# Mutating a nanobody against a Pasteurellaceae single-stranded DNA-binding protein

A loop tyrosine, touched by both the framework and CDR2 of a 117-residue nanobody, marked the modelled site on the target, a single-stranded DNA-binding protein from Pasteurellaceae. All structures and binding effects described here came from computation, and none was measured.

Target sequence: MSNQNINQYLLKVQVFATSRIDERSGVSQKTGKDWFIRTQEAYIDLGGQFPVMVKIPLQKDQIPYGPGNYYVQSG

Starting binder: QVQLVESGGGLVQPGGSLRLSCAASRSISSIAQIGWYRQAPGKERESVASHKKNSLIIYADSVKGRFTISRDNAKNTVYLQMNSLKPEDTAVYYCTTYYKGDDRMSWGQGTQVTVSS

Structure prediction before any mutation:
Amino acid sequence: MSNQNINQYLLKVQVFATSRIDERSGVSQKTGKDWFIRTQEAYIDLGGQFPVMVKIPLQKDQIPYGPGNYYVQSG
Amino acid sequence: QVQLVESGGGLVQPGGSLRLSCAASRSISSIAQIGWYRQAPGKERESVASHKKNSLIIYADSVKGRFTISRDNAKNTVYLQMNSLKPEDTAVYYCTTYYKGDDRMSWGQGTQVTVSS
Repeated sequence: MSNQNINQYLLKVQVFATSRIDERSGVSQKTGKDWFIRTQEAYIDLGGQFPVMVKIPLQKDQIPYGPGNYYVQSG
Repeated sequence: QVQLVESGGGLVQPGGSLRLSCAASRSISSIAQIGWYRQAPGKERESVASHKKNSLIIYADSVKGRFTISRDNAKNTVYLQMNSLKPEDTAVYYCTTYYKGDDRMSWGQGTQVTVSS
């Protein structure tokens, strides 16, 4: 039978002062509409030997995450 | 467009609790992101908690385990439960939303939280 003590995992994400913010934009050839993608580099520890780089999506006018640690959980 | 109104701020002793509310003028059931930012005197506005698309919740380390973001879709209201408050939590707290189809985040006017020892 399943174990009722299911641990809710928390994923630690680290943002550094040197983390890059990438912005890309253009016009879709399919629709003719402008598109815009904005991401911020961060790093996660998945339990392996090295942290994994991920890109956190940012809204167009969102204030980026400052340097420090953040915790991600399912809600 | 949406109007956001924060309430529930105030003066509290260290170790105390407050619950901030953010009433939205549009249904919040279809939003892509809700969040709380704060700005302490002389500091830049920073993310405290956000509820991202696909049910991910992101907390700053300084509030982990003490603050909880939640929402009540029936009341069009977003909440921030703040427990074990510390003087360094003193700031103006801002509610934010990003609705699907909008091209900008919406911000409330802010509510002051003061934690005084």

Numbering ran sequentially along each chain, not by an antibody scheme. The tyrosine was target Y65, met by binder S47, S50 and I58. Binder S55, I57, Y59 and D61 paired backbone to backbone with target G75, Q73, Y71 and N69, respectively. Framework Y37, R45 and W107 gathered around target I63, while CDR3 lay against target Q59, D61 and Q62.

## 1. I57Q/Y59G

I57Q/Y59G was a predicted regression from the starting design. These CDR2 residues had formed backbone hydrogen bonds with target Q73 and Y71, and without them the binder could not be placed reliably. Glutamine and glycine can make the same bonds, so lost packing or a more flexible strand may have been responsible, though neither mutation was tested alone. The start remained the working design.

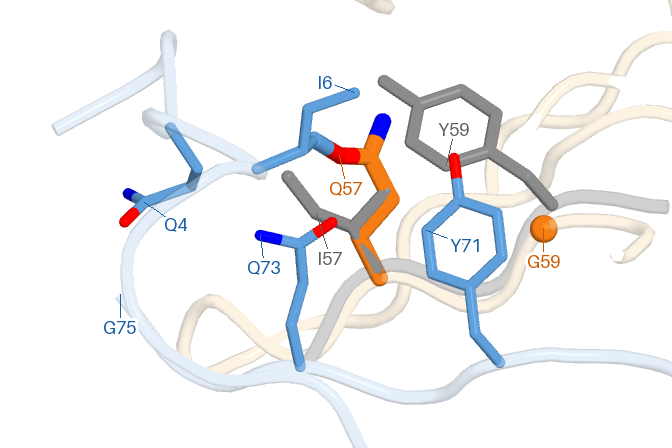
I57Q/Y59G, with old side chains in gray, new ones in orange, and target residues including Y71, Q73 and G75 in blue. Only one of the repeated predictions is pictured each time, with dashes for its possible hydrogen bonds; the description keeps to bonds found in a majority of the models.

## 2. Q33L/S55G

For Q33L/S55G, the predicted outcome was essentially no change in affinity. In CDR1, Q33 had only grazed target Q59 and Q62, whereas leucine rested against Q62. In CDR2, glycine preserved the backbone bond to target G75, which requires no side chain. The pair was not kept.

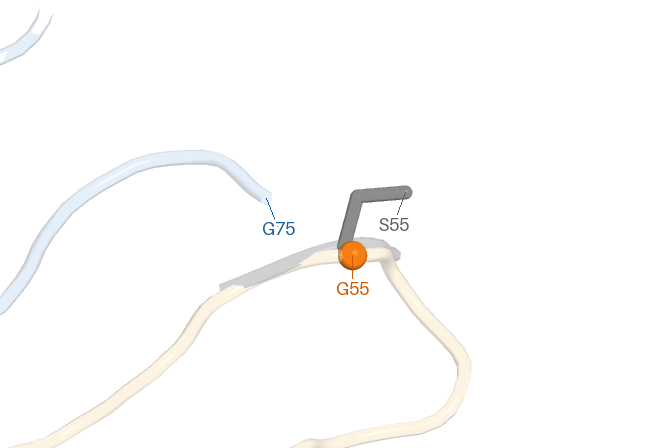
The S55G mutation beside target G75.

## 3. K52Y

Against the working design, K52Y was predicted to give a better binder. The CDR2 lysine had hydrogen-bonded to the backbone of target P57. Tyrosine kept that bond, packed against the proline and added a hydrogen bond to target Y65. Binder L56 also gained contact with target P57, and binder Q33 with target Q59, although binder Y37 lost its packing on target I63. Aromatic rings sit well against proline, and this one probably also held its hydroxyl near polar partners. K52Y was carried forward.

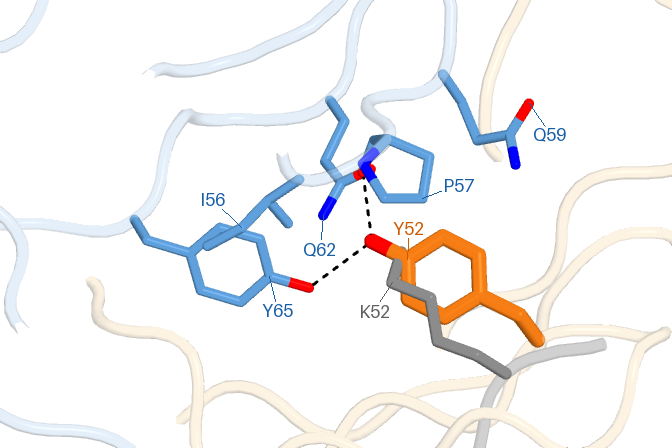
K52Y among target I56, P57, Q59, Q62 and Y65.

## 4. Y98T

The Y98T mutation hurt predicted binding. Threonine at this CDR3 position still touched target Q59, as tyrosine had, but binder Q33 lost a hydrogen bond to that glutamine. New packing between binder D103 and target K60 evidently did not compensate. A short, branched side chain may have covered the loop less well than a ring, and Y98 stayed.

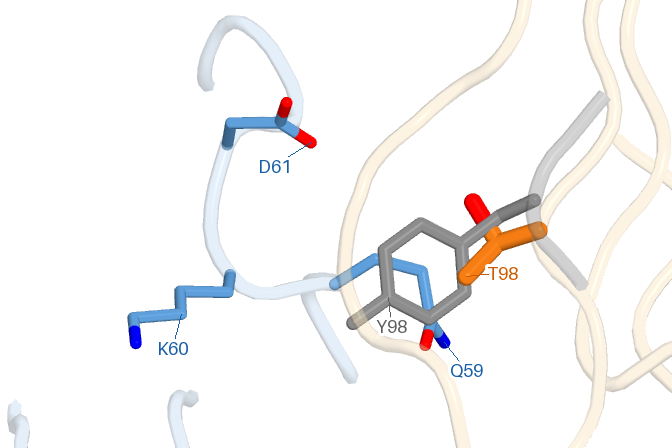
Y98T near target Q59, K60 and D61.

## 5. M105H

M105H was expected to leave the binder about as potent as the working design. Histidine retained this CDR3 position's backbone bond to target D61 and its packing on D61 and Q62, adding another hydrogen bond to D61 and contact with target Q59. Binder R104 reached target D61 too, but W107 in the framework came away from target I63. Gains and losses may have cancelled, and methionine was retained.

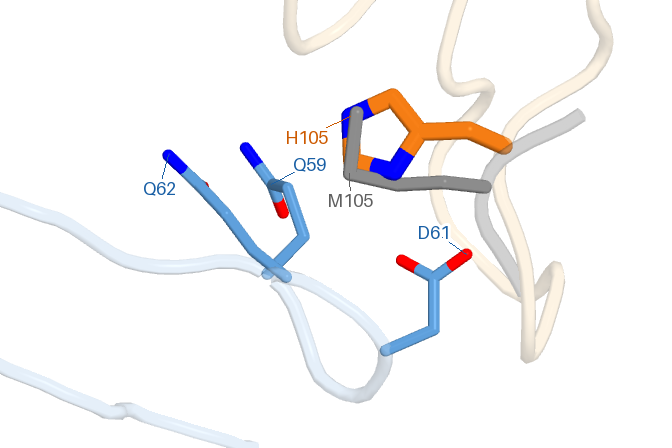
M105H with target Q59, D61 and Q62.

## 6. Q33L

Q33L on its own was a computed improvement on the working design. Glutamine had by now been hydrogen-bonding to target Q59 and Q62, and leucine packed against both instead. Binder Y52 gained a hydrogen bond to target Q62, while binder Y37 and R104 settled against target I63 and D61, respectively. Leucine plausibly supplied a nonpolar surface while freeing Q62 for the tyrosine. Variant 2 had lacked Y52 and included S55G, and either difference could explain its neutral result. Q33L joined K52Y in the working design.

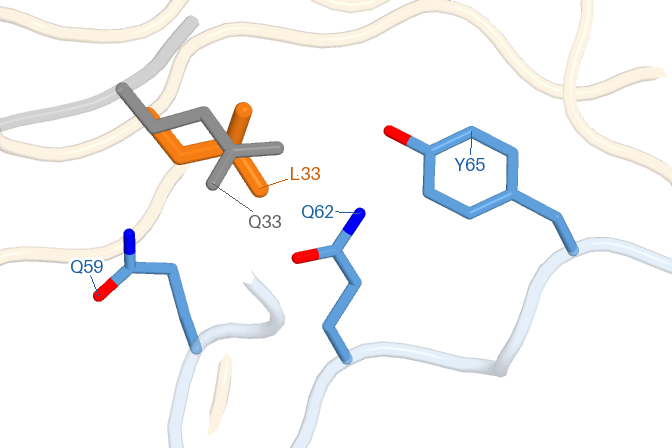
Q33L alongside target Q59, Q62 and Y65.

## 7. A32G/S50G

The prediction for A32G/S50G was a loss of affinity. Position 32 in CDR1 made only glancing contact with target Q59, before and after. In CDR2, S50 had hydrogen-bonded to target Y65, whereas glycine held no lasting contact. That missing hydroxyl seemed the likelier cause, despite added packing elsewhere, but this variant could not separate the mutations. Both were dropped.

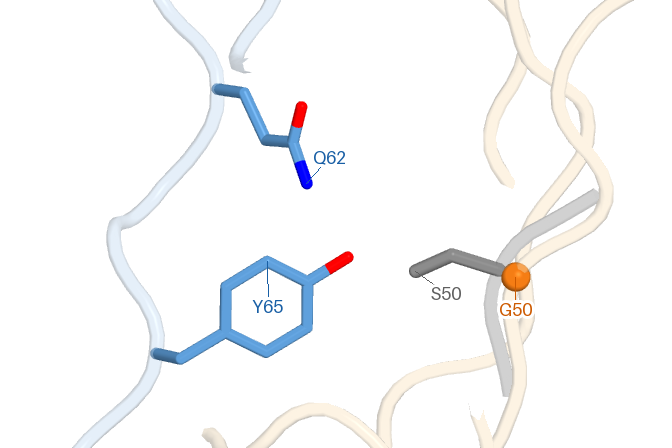
The S50G mutation near target Q62 and Y65.

## 8. D103K

Compared with the working design, D103K was predicted to leave binding about unchanged. The CDR3 aspartate had formed a salt bridge with target K60, and lysine formed one with target D34 instead. Having a partner of either charge within reach may have made the reversal tolerable. It was not adopted.

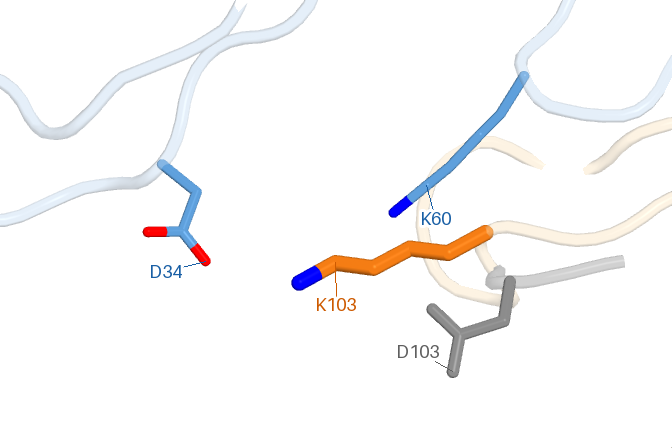
D103K with target D34 and K60.

## 9. A32G

A32G alone was neutral for modelled binding. Glycine, like alanine, merely brushed target Q59, so the methyl group appeared to contribute little. This pointed to S50G as the source of the loss in variant 7. The working design kept A32.

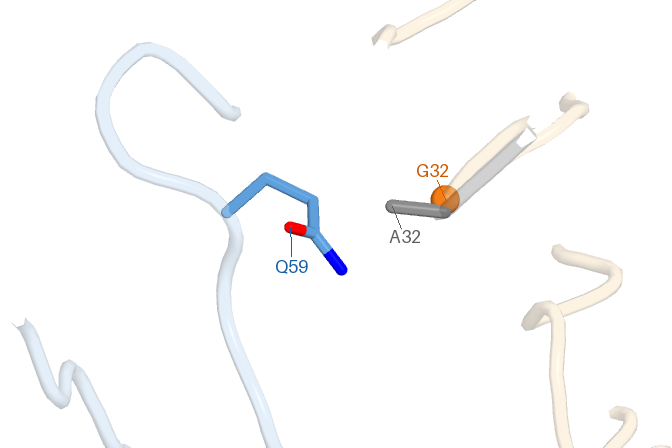
A32G beside target Q59.

## 10. Y52R

Y52R was expected to make the binder less potent than the working design. Arginine still lay against target P57 but lacked tyrosine's hydrogen bonds to the P57 backbone, Q62 and Y65. Binder L33 lost its packing on target Q59 and Q62, and binder S55 its backbone bond to target G75, although binder L56 and I57 gained contacts nearby. The flexible, charged side chain apparently could not reproduce tyrosine's geometry, and it was discarded.

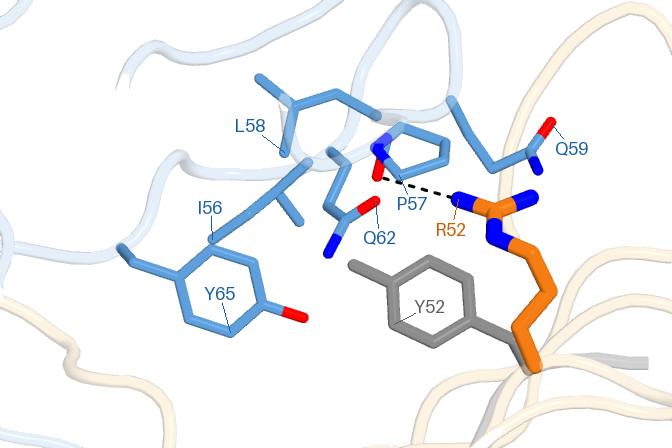
Y52R among target residues including P57, Q59, Q62 and Y65.

## 11. D103N

D103N came out about level with the working design in the prediction. Asparagine replaced the salt bridge to target K60 with simple packing, and binder R104 lost contact with target D61. Together with D103K, this suggested that the charge at position 103 mattered little. Aspartate stayed.

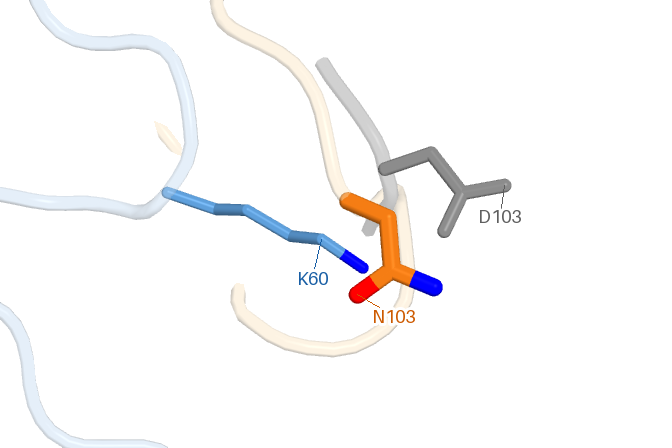
D103N next to target K60.

## 12. I57Y/Y98W

For I57Y/Y98W, the computed outcome was lower affinity. In CDR2, Y57 kept the backbone bond and packing with target Q73 and also touched G75. In CDR3, W98 stayed against target Q59 and K60 and added a hydrogen bond to Q59. However, binder S55, L56 and R104 lost packing on target G75, P57 and D61, respectively. The larger rings may have displaced their neighbours, but neither could be blamed individually. The pair was set aside.

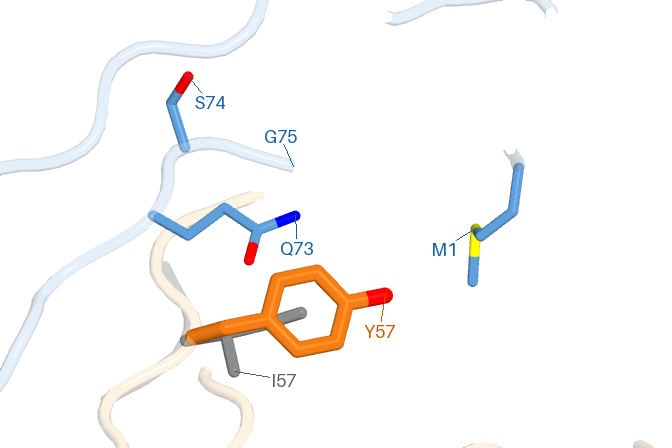
The I57Y mutation with target M1, Q73, S74 and G75.

## 13. L56H

Against the working design, L56H was predicted to give a far poorer binder. This CDR2 leucine had packed against target P57 and V72, both nonpolar. The variant yielded no trustworthy arrangement of the complex, so its contacts could not be read. A flat, polar histidine probably suited that hydrophobic patch badly. Leucine was retained.

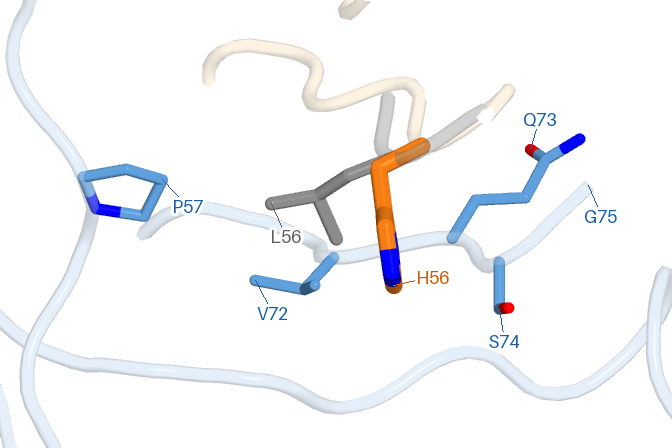
L56H laid onto the earlier design's pose, near target residues including P57 and V72.

## 14. Y52S

The Y52S mutation hurt predicted binding severely. Serine made no persistent contact with the target, giving up the packing on P57 and the hydrogen bonds to its backbone, Q62 and Y65. A hydroxyl on so short a side chain presumably could not reach those partners. The working design was unchanged.

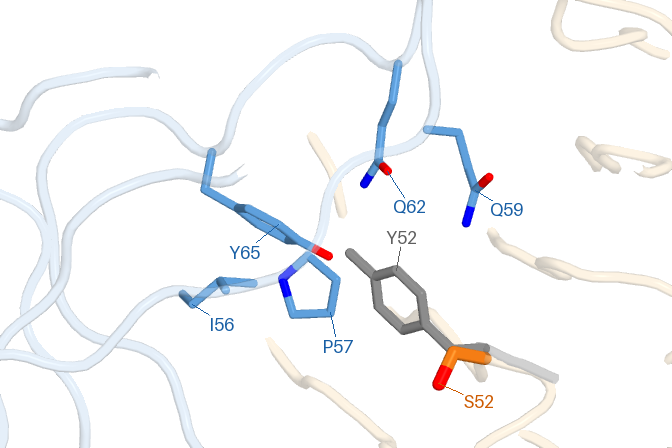
Y52S with target I56, P57, Q59, Q62 and Y65.

## 15. Y52F

Y52F was expected to render the binder far less potent than the working design. Phenylalanine preserved the packing on target P57 but none of tyrosine's hydrogen bonds. Binder M105 also lost its backbone bond to target D61, while binder Y37 gained a bond to target Q62. Read with Y52S, this implied that the position needed ring and hydroxyl together, although the contacts did not explain why arginine had cost less. Y52 stayed.

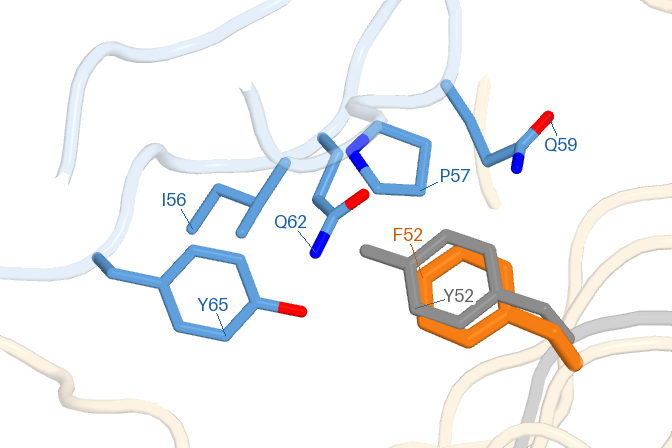
Y52F beside target I56, P57, Q59, Q62 and Y65.

## 16. I58A/Y59D

I58A/Y59D was a large predicted regression from the working design. In CDR2, I58 had nestled against target Y65 and Y70, and Y59 had paired with the backbone of target Y71. No dependable binding geometry emerged for the variant. Alanine removed hydrophobic bulk, and aspartate is charged and a poor strand former, so either or both could have disrupted the pairing. Neither was kept.

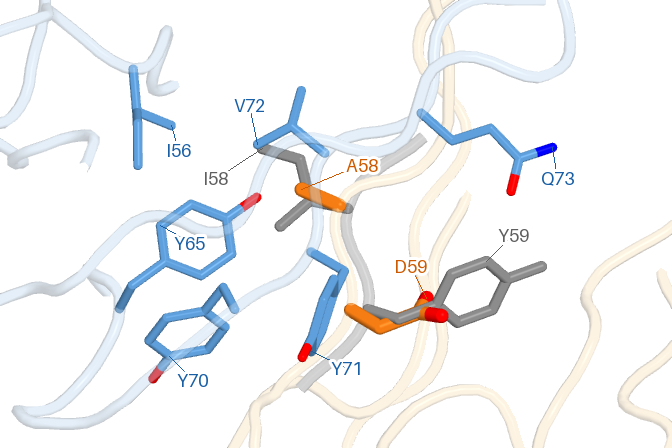
I58A/Y59D laid onto the earlier design's pose, with target residues including Y65, Y70, Y71 and V72.

## 17. S55Y/Y59L

For S55Y/Y59L, the predicted outcome was a gain of affinity. Both CDR2 positions kept their backbone bonds, to target G75 and Y71 respectively. Y55 lacked serine's packing on G75, but binder H51 gained a hydrogen bond to that residue's backbone. The paired strand may have been seated better, though the contacts offered little explanation and neither mutation was isolated. Both were carried forward.

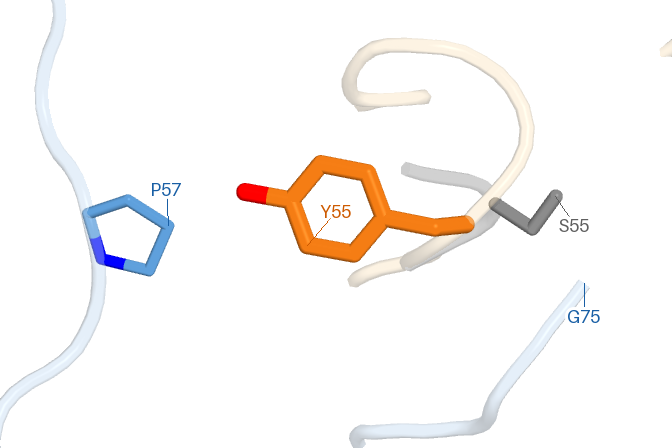
The S55Y mutation near target P57 and G75.

## 18. Y98H

Relative to the working design, Y98H was predicted to give a poorer binder. Tyrosine had lain against target Q59 and K60. Histidine stayed on Q59 and hydrogen-bonded to it but lost K60, and binder I58 lost contact with target V72. As with threonine, a smaller side chain may have covered this loop less effectively, even with an added bond. Y98 was retained.

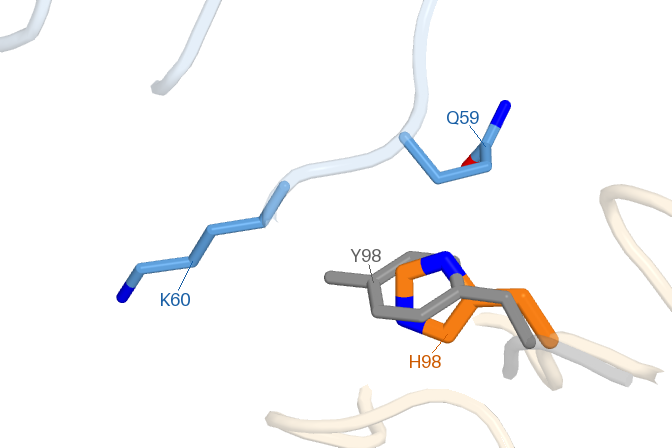
Y98H beside target Q59 and K60.

## The final design and what the target wanted

The best design carried Q33L/K52Y/S55Y/Y59L. It was predicted to bind far better than the start, and its interface was modelled with confidence.

Final binder: QVQLVESGGGLVQPGGSLRLSCAASRSISSIALIGWYRQAPGKERESVASHYKNYLIILADSVKGRFTISRDNAKNTVYLQMNSLKPEDTAVYYCTTYYKGDDRMSWGQGTQVTVSS

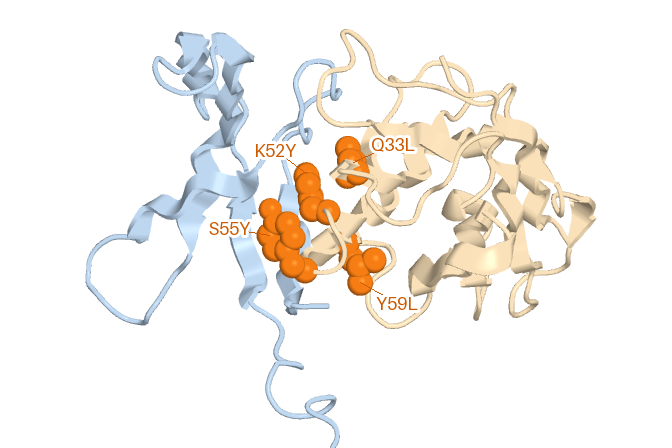
The whole final complex, with the target in pale blue, the binder in pale orange and side chains that differ from the start as orange spheres.

The predictions favored a binder that paired its backbone at positions 55, 57, 59 and 61 with the target segment from N69 to G75. Tyrosine at 55 and leucine at 59 worked well together. Between the paired positions, nonpolar side chains appeared to carry the packing: binder L56 against target P57 and V72, and binder I58 against target I56, Y65, Y70 and V72.

At the target's loop, the clearest preference was for tyrosine at binder position 52, with its ring on target P57 and hydrogen bonds to the P57 backbone, Q62 and Y65. Around it, the predictions favored leucine at 33 against target Q59 and Q62, tyrosine at 98 across target Q59 and K60, and probably serine at 50 for its bond to target Y65. Framework Y37, R45 and W107 enclosed target I63 but were never varied. Binder positions 32, 103 and 105 tolerated the substitutions tried, without benefit.

The predictions argued against replacing Y52, putting histidine at 56 or shrinking Y98. They also disfavored the pairs that put glycine or aspartate at 59, and the enlargement of 57 and 98 together. An extra hydrogen bond did not by itself ensure better predicted binding, and seemed most useful when the surrounding packing largely survived.